The starting design is a 70-residue minibinder with two helices, set against 2-amino-4-hydroxy-6-hydroxymethyldihydropteridine pyrophosphokinase, a folate biosynthesis enzyme from Gammaproteobacteria.

Target sequence: MASPRRCYIGLGANLGDPADRVVQAMGWLDALPGTAGVARSSLYRSPPQGPQDQPDFCNAVCALDTALEPMALLDHLQALEQRAGRTRGEHWGPRTLDLDIISYDQRVVHHARLTLPHPWAHRRAFVLVPWLEIAPDACLPGLGAAREHLSAADRATVRPWSAASPSAGCA

Starting design: QRRHLSKAERLDRLLNQFIKHLRWMEPFVYEADAAAARGTEAGRRAAREVVRELAELFERFREEAEAILQ

A model of the two together, with the target as the first chain:
Amino acid sequence: MASPRRCYIGLGANLGDPADRVVQAMGWLDALPGTAGVARSSLYRSPPQGPQDQPDFCNAVCALDTALEPMALLDHLQALEQRAGRTRGEHWGPRTLDLDIISYDQRVVHHARLTLPHPWAHRRAFVLVPWLEIAPDACLPGLGAAREHLSAADRATVRPWSAASPSAGCA
Amino acid sequence: QRRHLSKAERLDRLLNQFIKHLRWMEPFVYEADAAAARGTEAGRRAAREVVRELAELFERFREEAEAILQ
Repeated sequence: MASPRRCYIGLGANLGDPADRVVQAMGWLDALPGTAGVARSSLYRSPPQGPQDQPDFCNAVCALDTALEPMALLDHLQALEQRAGRTRGEHWGPRTLDLDIISYDQRVVHHARLTLPHPWAHRRAFVLVPWLEIAPDACLPGLGAAREHLSAADRATVRPWSAASPSAGCA
Repeated sequence: QRRHLSKAERLDRLLNQFIKHLRWMEPFVYEADAAAARGTEAGRRAAREVVRELAELFERFREEAEAILQ
């Protein structure tokens, strides 16, 4: 097993009870082989991508220290998404669970299944807001400090999950 | 899991990531289109970047899909 490396995982869900799903998924991530949970963001609400007649998303970011290599980590994330279950509709409908690797230490990867750092995360407040909560000094290779990518307009689209999730670190 | 993946499973995993990338890119495609319509230099630059990123994404997908289907 390689020495553990710090990675950040973005979580999103908008089907059923999405806050409970996101919290459940954080627990699954902590239990991955060679992996330890380090930090969890609060839960946030953001509007759906694509069709606007869907429920809002619940979003969060967590930090892990993992001995899994990036592609093995991705394989586990895809398995957890399948474990989370049912796909409704054939299009951009509600999602049971999305898991994305935002970054994996300072690694740069260009693979058909995986680009690291995540090529789009630095452009979205629903990732940046929870990520900066637990890693205010986050940086991306070649892109500078993550906080510099968060616009006021995009920030305004992201709100704390109403009623504050029971397990989201609503401290 | 430790078992080796079938071609169908590998293709499914590739397609899932490809679709996720397209979902991530969709809002920026609309922003680039609107920016290009305004005719500014910044807008043209943004539109060219999105087109380049789409082309690179499709090429990587094509190469890997063909390798799986060998």

The binder's first helix supplies most of the interface. Its R13 and K20 pair with acidic target residues, while its W24 lies among the target's H118, W120, F126 and their neighbors. The second helix touches target A112 and W120. All structures and effects on binding here are computed estimates, not measurements. Each variant is made from the template, the best design so far, and edited positions always belong to the binder.

The first variant combines M to Y at position 25, P to A at 27 and E to L at 64. M25 rests on target W120, P27 grazes target Q49 and R124, and E64 touches target A112. The variant is predicted to fall far short of the template. It cannot be placed reliably on the target, and no single edit can be blamed.

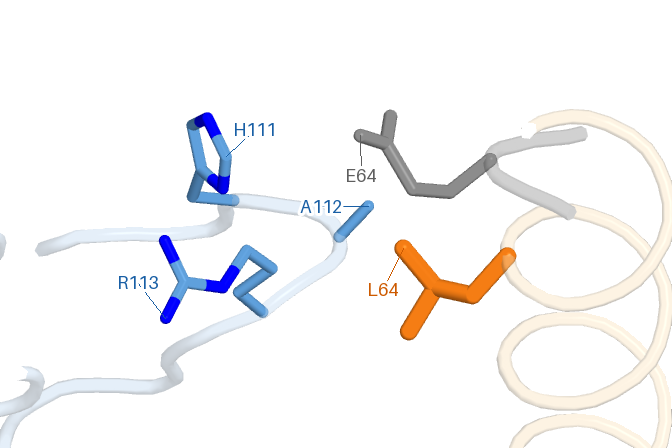
E to L at position 64, with the old side chain gray, the new one orange and target H111, A112 and R113 blue. Dashes in these pictures mark polar contacts in a single prediction; the discussion ignores those that don't recur across predictions.

The next edit is E to F at position 64 alone, beside target A112. Given this edit, the binder is expected to bind worse. No dependable placement emerges. Both hydrophobic replacements here occur in poorer variants, so the site may prefer a polar side chain.

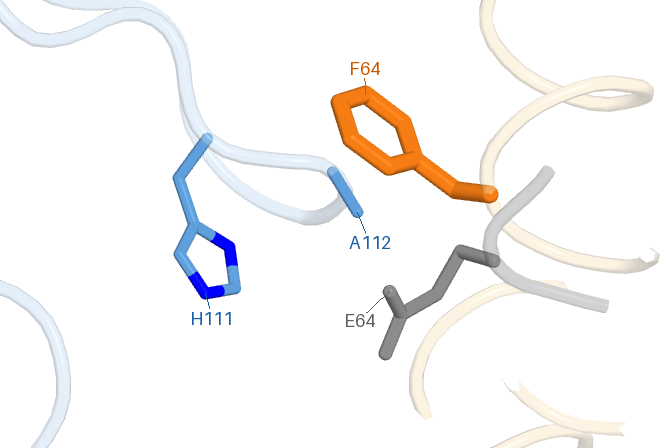
E to F at position 64, near target H111 and A112.

Another variant carries Q to L at position 1, K to N at 20 and F to M at 28. Q1 has no steady target contact. K20 forms salt bridges with target E81 and D100 and a hydrogen bond to the target's L99 backbone, while F28 lies against target W120, R123 and R124. Predicted engagement fades sharply, leaving no clear binding mode. Short, neutral asparagine cannot keep the salt bridges, which may explain part of the loss.

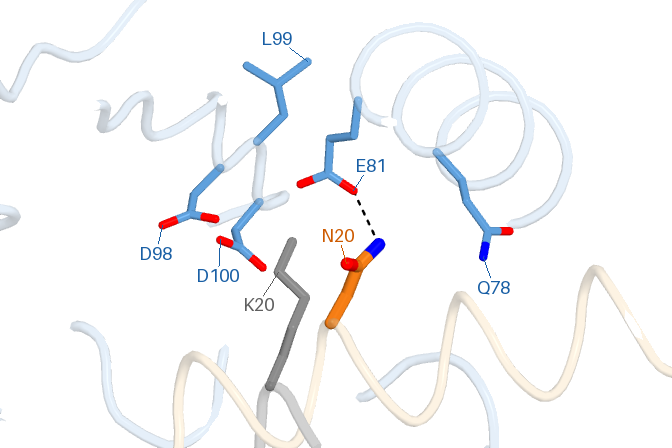
K to N at position 20, near target E81, L99 and D100.

K to R at position 20 and F to R at 28 alter those same sites, together with R to D at 60, where arginine touches target A112. The modelled outcome is a greatly destabilized complex of uncertain geometry. A positive charge at 28 may be repelled by target R123 and R124, though the edits cannot be separated.

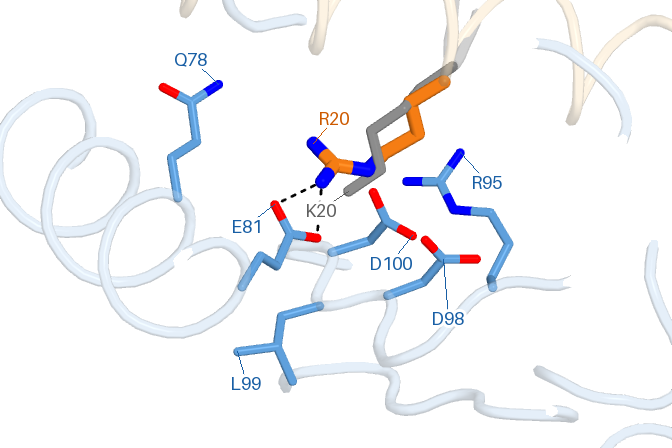
K to R at position 20, near target E81, R95 and D100.

Next come H to M at position 21 and M to I at 25. H21 skims target T115 and W120, and M25 leans on that same tryptophan. Should these edits be adopted, the target is predicted to be held more tightly. I25 keeps the tryptophan contact, M21 lightly meets target D100 and H118, and binder W24 gains a hydrogen bond to target D100. The hydrophobic pair may help seat W24. This variant becomes the template.

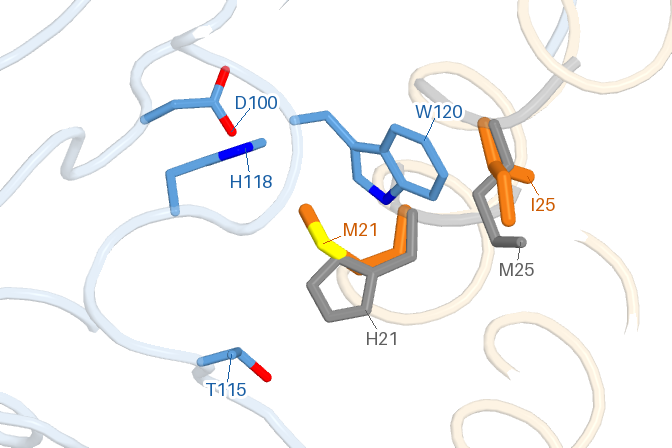
H to M at position 21 and M to I at 25, near target D100, H118 and W120.

Consider R to A at position 23. The arginine lies against target H91, W92 and R95 and hydrogen bonds to the H91 backbone. If we introduce alanine, we see about the same predicted binding. A23 only brushes target R95, so relief of charge repulsion may offset the lost contacts. The template keeps R23.

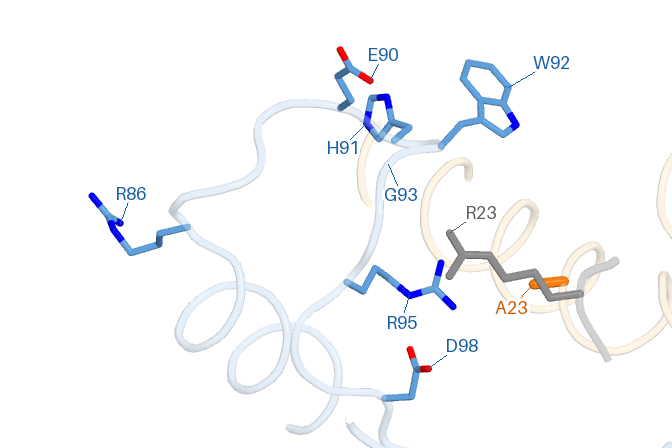
R to A at position 23, near target H91, W92 and R95.

The following variant has L to W at position 14, W to E at 24 and E to Y at 53. L14 touches target A112, and E53 target W120. W24 fills its largely aromatic site and hydrogen bonds to target D100 and H118. In the prediction, this binder greatly underperforms the template and finds no reliable position. Replacing a large ring with a negative charge beside target D100 is a plausible cause, although the other edits may contribute.

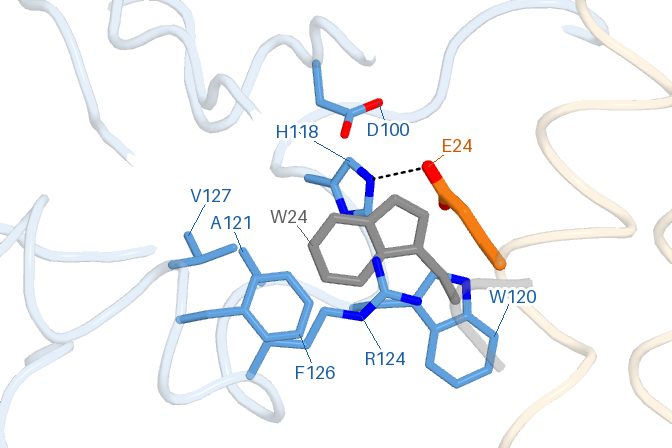
W to E at position 24, near target D100, H118, W120 and F126.

Now take K to Q at position 20, L to W at 22 and F to Y at 28. K20 pairs with target E81 and D100, L22 touches target W92, and F28 meets target W120, R123 and R124. With these edits, the binder is expected to bind far worse. Its placement is unresolved. Losing the lysine's charge is again a suspect, as is crowding by the larger rings.

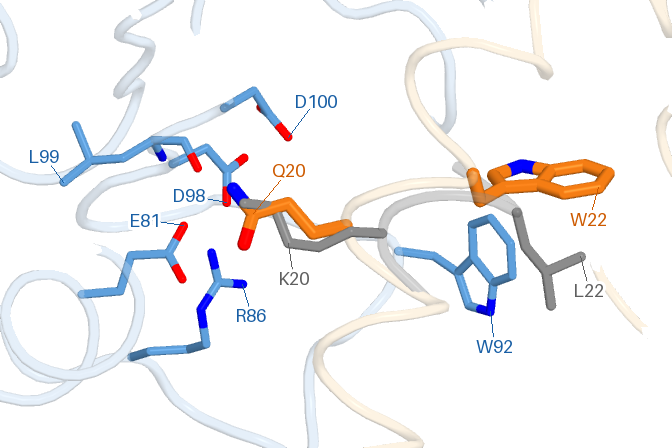
K to Q at position 20 and L to W at 22, laid onto the template's pose near target E81, W92 and D100.

I to M at position 19 is paired with E to R at 64. The old residues touch target H91 and A112, respectively. This variant's modelled engagement weakens. M19 reaches target W92 as well as H91, and R64 still meets target A112, so the contacts do not explain the decline. Every replacement of E64 accompanies a loss, hinting that its negative charge is useful.

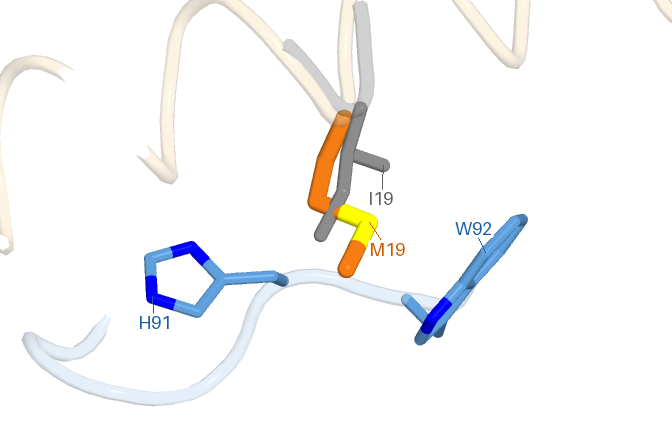
I to M at position 19, near target H91 and W92.

Another combination is S to T at position 6, E to R at 59 and R to M at 60. Of these, only R60 steadily contacts the target, touching A112 and hydrogen bonding to T115. The computed outcome is a more stable complex. M60 stays against target A112 without the hydrogen bond, while T6 and R59 make no lasting contact. An uncharged side chain may suit that small nonpolar patch, but no edit is isolated. All three enter the template.

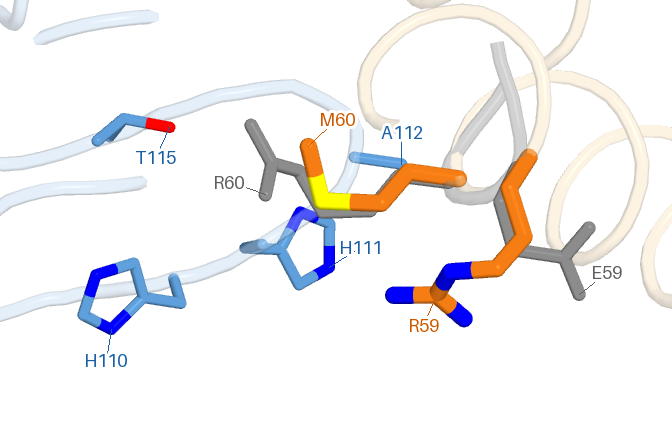
R to M at position 60 and E to R at 59, with target H111, A112 and T115.

R to K at position 13 changes a residue that forms a salt bridge with target D75, makes a backbone hydrogen bond to target Q78 and lies beside target R113. Should lysine be adopted, the target is expected to be held about equally tightly. K13 preserves both bonds, suggesting that either positive side chain serves. The template keeps R13.

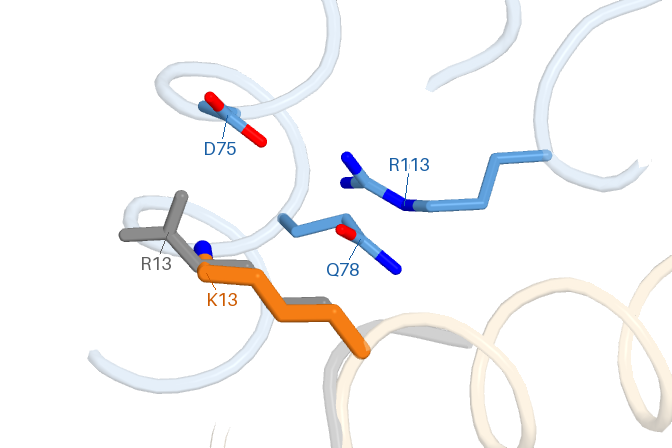
R to K at position 13, near target D75, Q78 and R113.

W to Y at position 24 replaces the ring that hydrogen bonds to target D100 and H118. If we introduce tyrosine, we see looser predicted binding. Y24 keeps the same neighbors and the D100 bond and adds a backbone hydrogen bond to target R124, but loses the H118 bond. Elsewhere, new hydrogen bonds form to target E81 and Q82, while binder R13 loses its salt bridge. The smaller ring may fit less well and shift the helix.

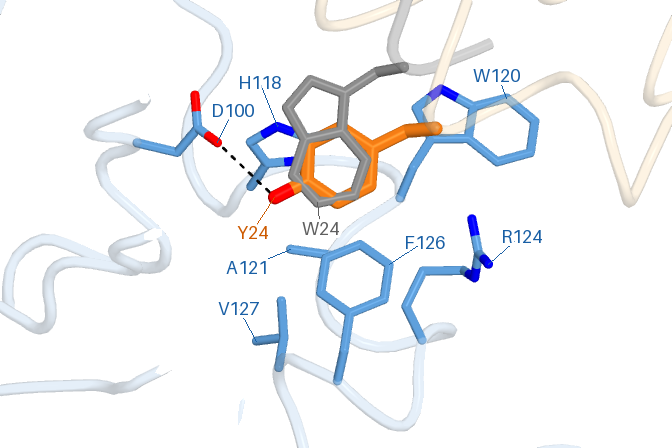
W to Y at position 24, near target D100, H118, W120 and R124.

L to E at position 54 changes a second-helix residue with no steady target contact. This variant is predicted to outperform the template. E54 has no steady contact either, though binder M60 gains contact with target H111 and binder Q17 stops resting against target Q78. These shifts do not clearly explain the gain, which may be indirect. E54 joins the template.

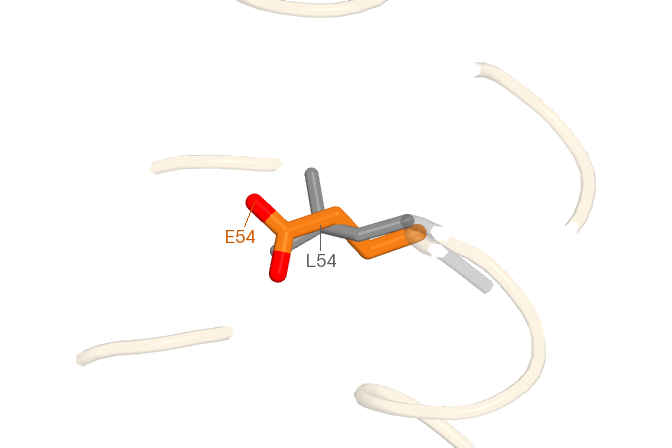
L to E at position 54, with no target residue close enough to draw.

N to T at position 16 replaces a residue that only grazes target Q78 and Q82. Given threonine, the binder is expected to bind much as before. T16 settles against target Q78, and binder Q17 gains a hydrogen bond to it, but these additions apparently count for little. The template keeps N16.

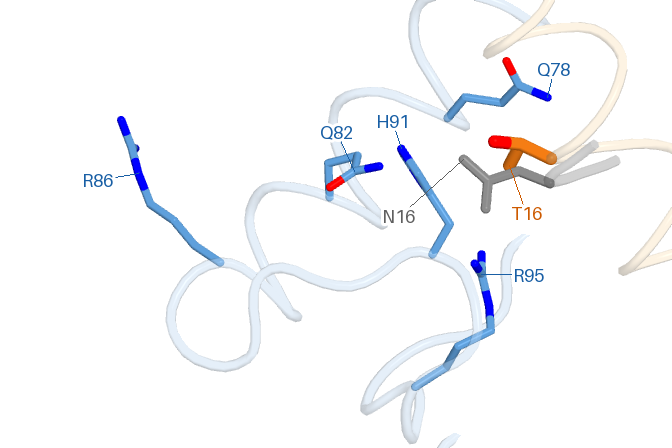
N to T at position 16, near target Q78 and Q82.

A further variant combines K to R at position 20, E to K at 31 and L to G at 57. K20 bridges target E81 and D100, E31 pairs with target R124, and L57 touches target W120. Predicted engagement falls steeply, and no trustworthy arrangement remains. Lysine at 31 may repel target R124, glycine may loosen the helix, and arginine may fit poorly at 20.

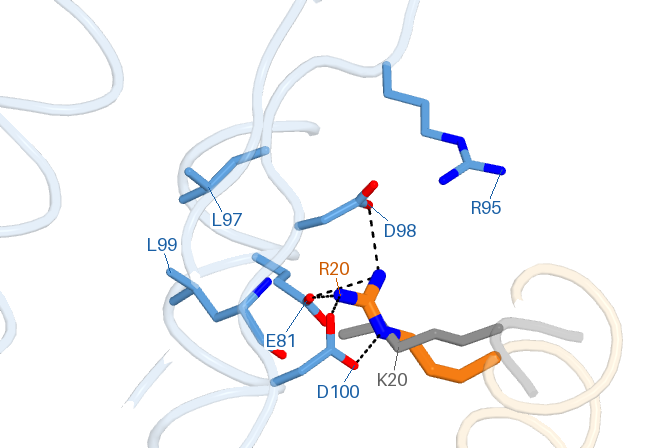
K to R at position 20, near target E81, R95, L99 and D100.

The best design is therefore the template that acquired E54. It also carries T6, M21, I25, R59 and M60, and is predicted to bind far better than the start, with a confidently modelled interface.

Final design: QRRHLTKAERLDRLLNQFIKMLRWIEPFVYEADAAAARGTEAGRRAAREVVREEAELFRMFREEAEAILQ

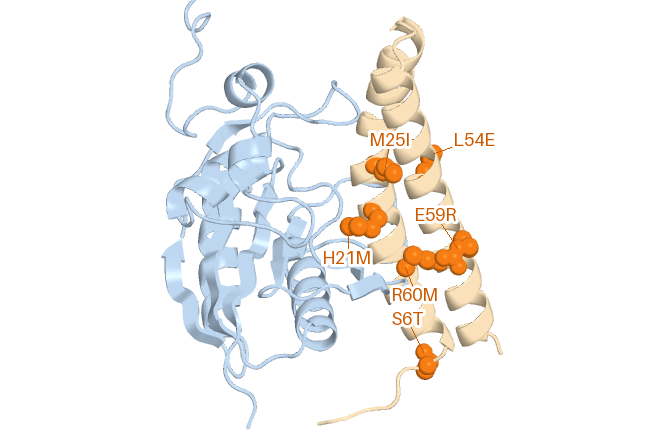
The final complex, with the target pale blue, the binder pale orange and side chains that differ from the start as orange spheres.

Against this target, the predictions favor an interface carried by the binder's first helix. Tryptophan at 24 combines a broad ring with hydrogen bonds to target D100 and H118, and even tyrosine falls short. Lysine at 20 suits target E81 and D100, and phenylalanine at 28 suits target W120, R123 and R124. Every variant replacing either fares far worse, though always alongside other edits. Position 13 accepts arginine or lysine opposite target D75, and glutamate at 31 complements target R124.

Around these anchors, the predictions favor hydrophobic binder residues at 21, 25 and 57 against target W120, methionine at 60 beside target H111 and A112, and glutamate at 54 and 64. Binder positions 16 and 23 tolerate the substitutions tried. The changes to avoid, judging partly from combined edits, are shrinking or charging the ring at 24, neutralizing position 20, replacing the glutamate at 64 and placing positive charge beside target R123 and R124.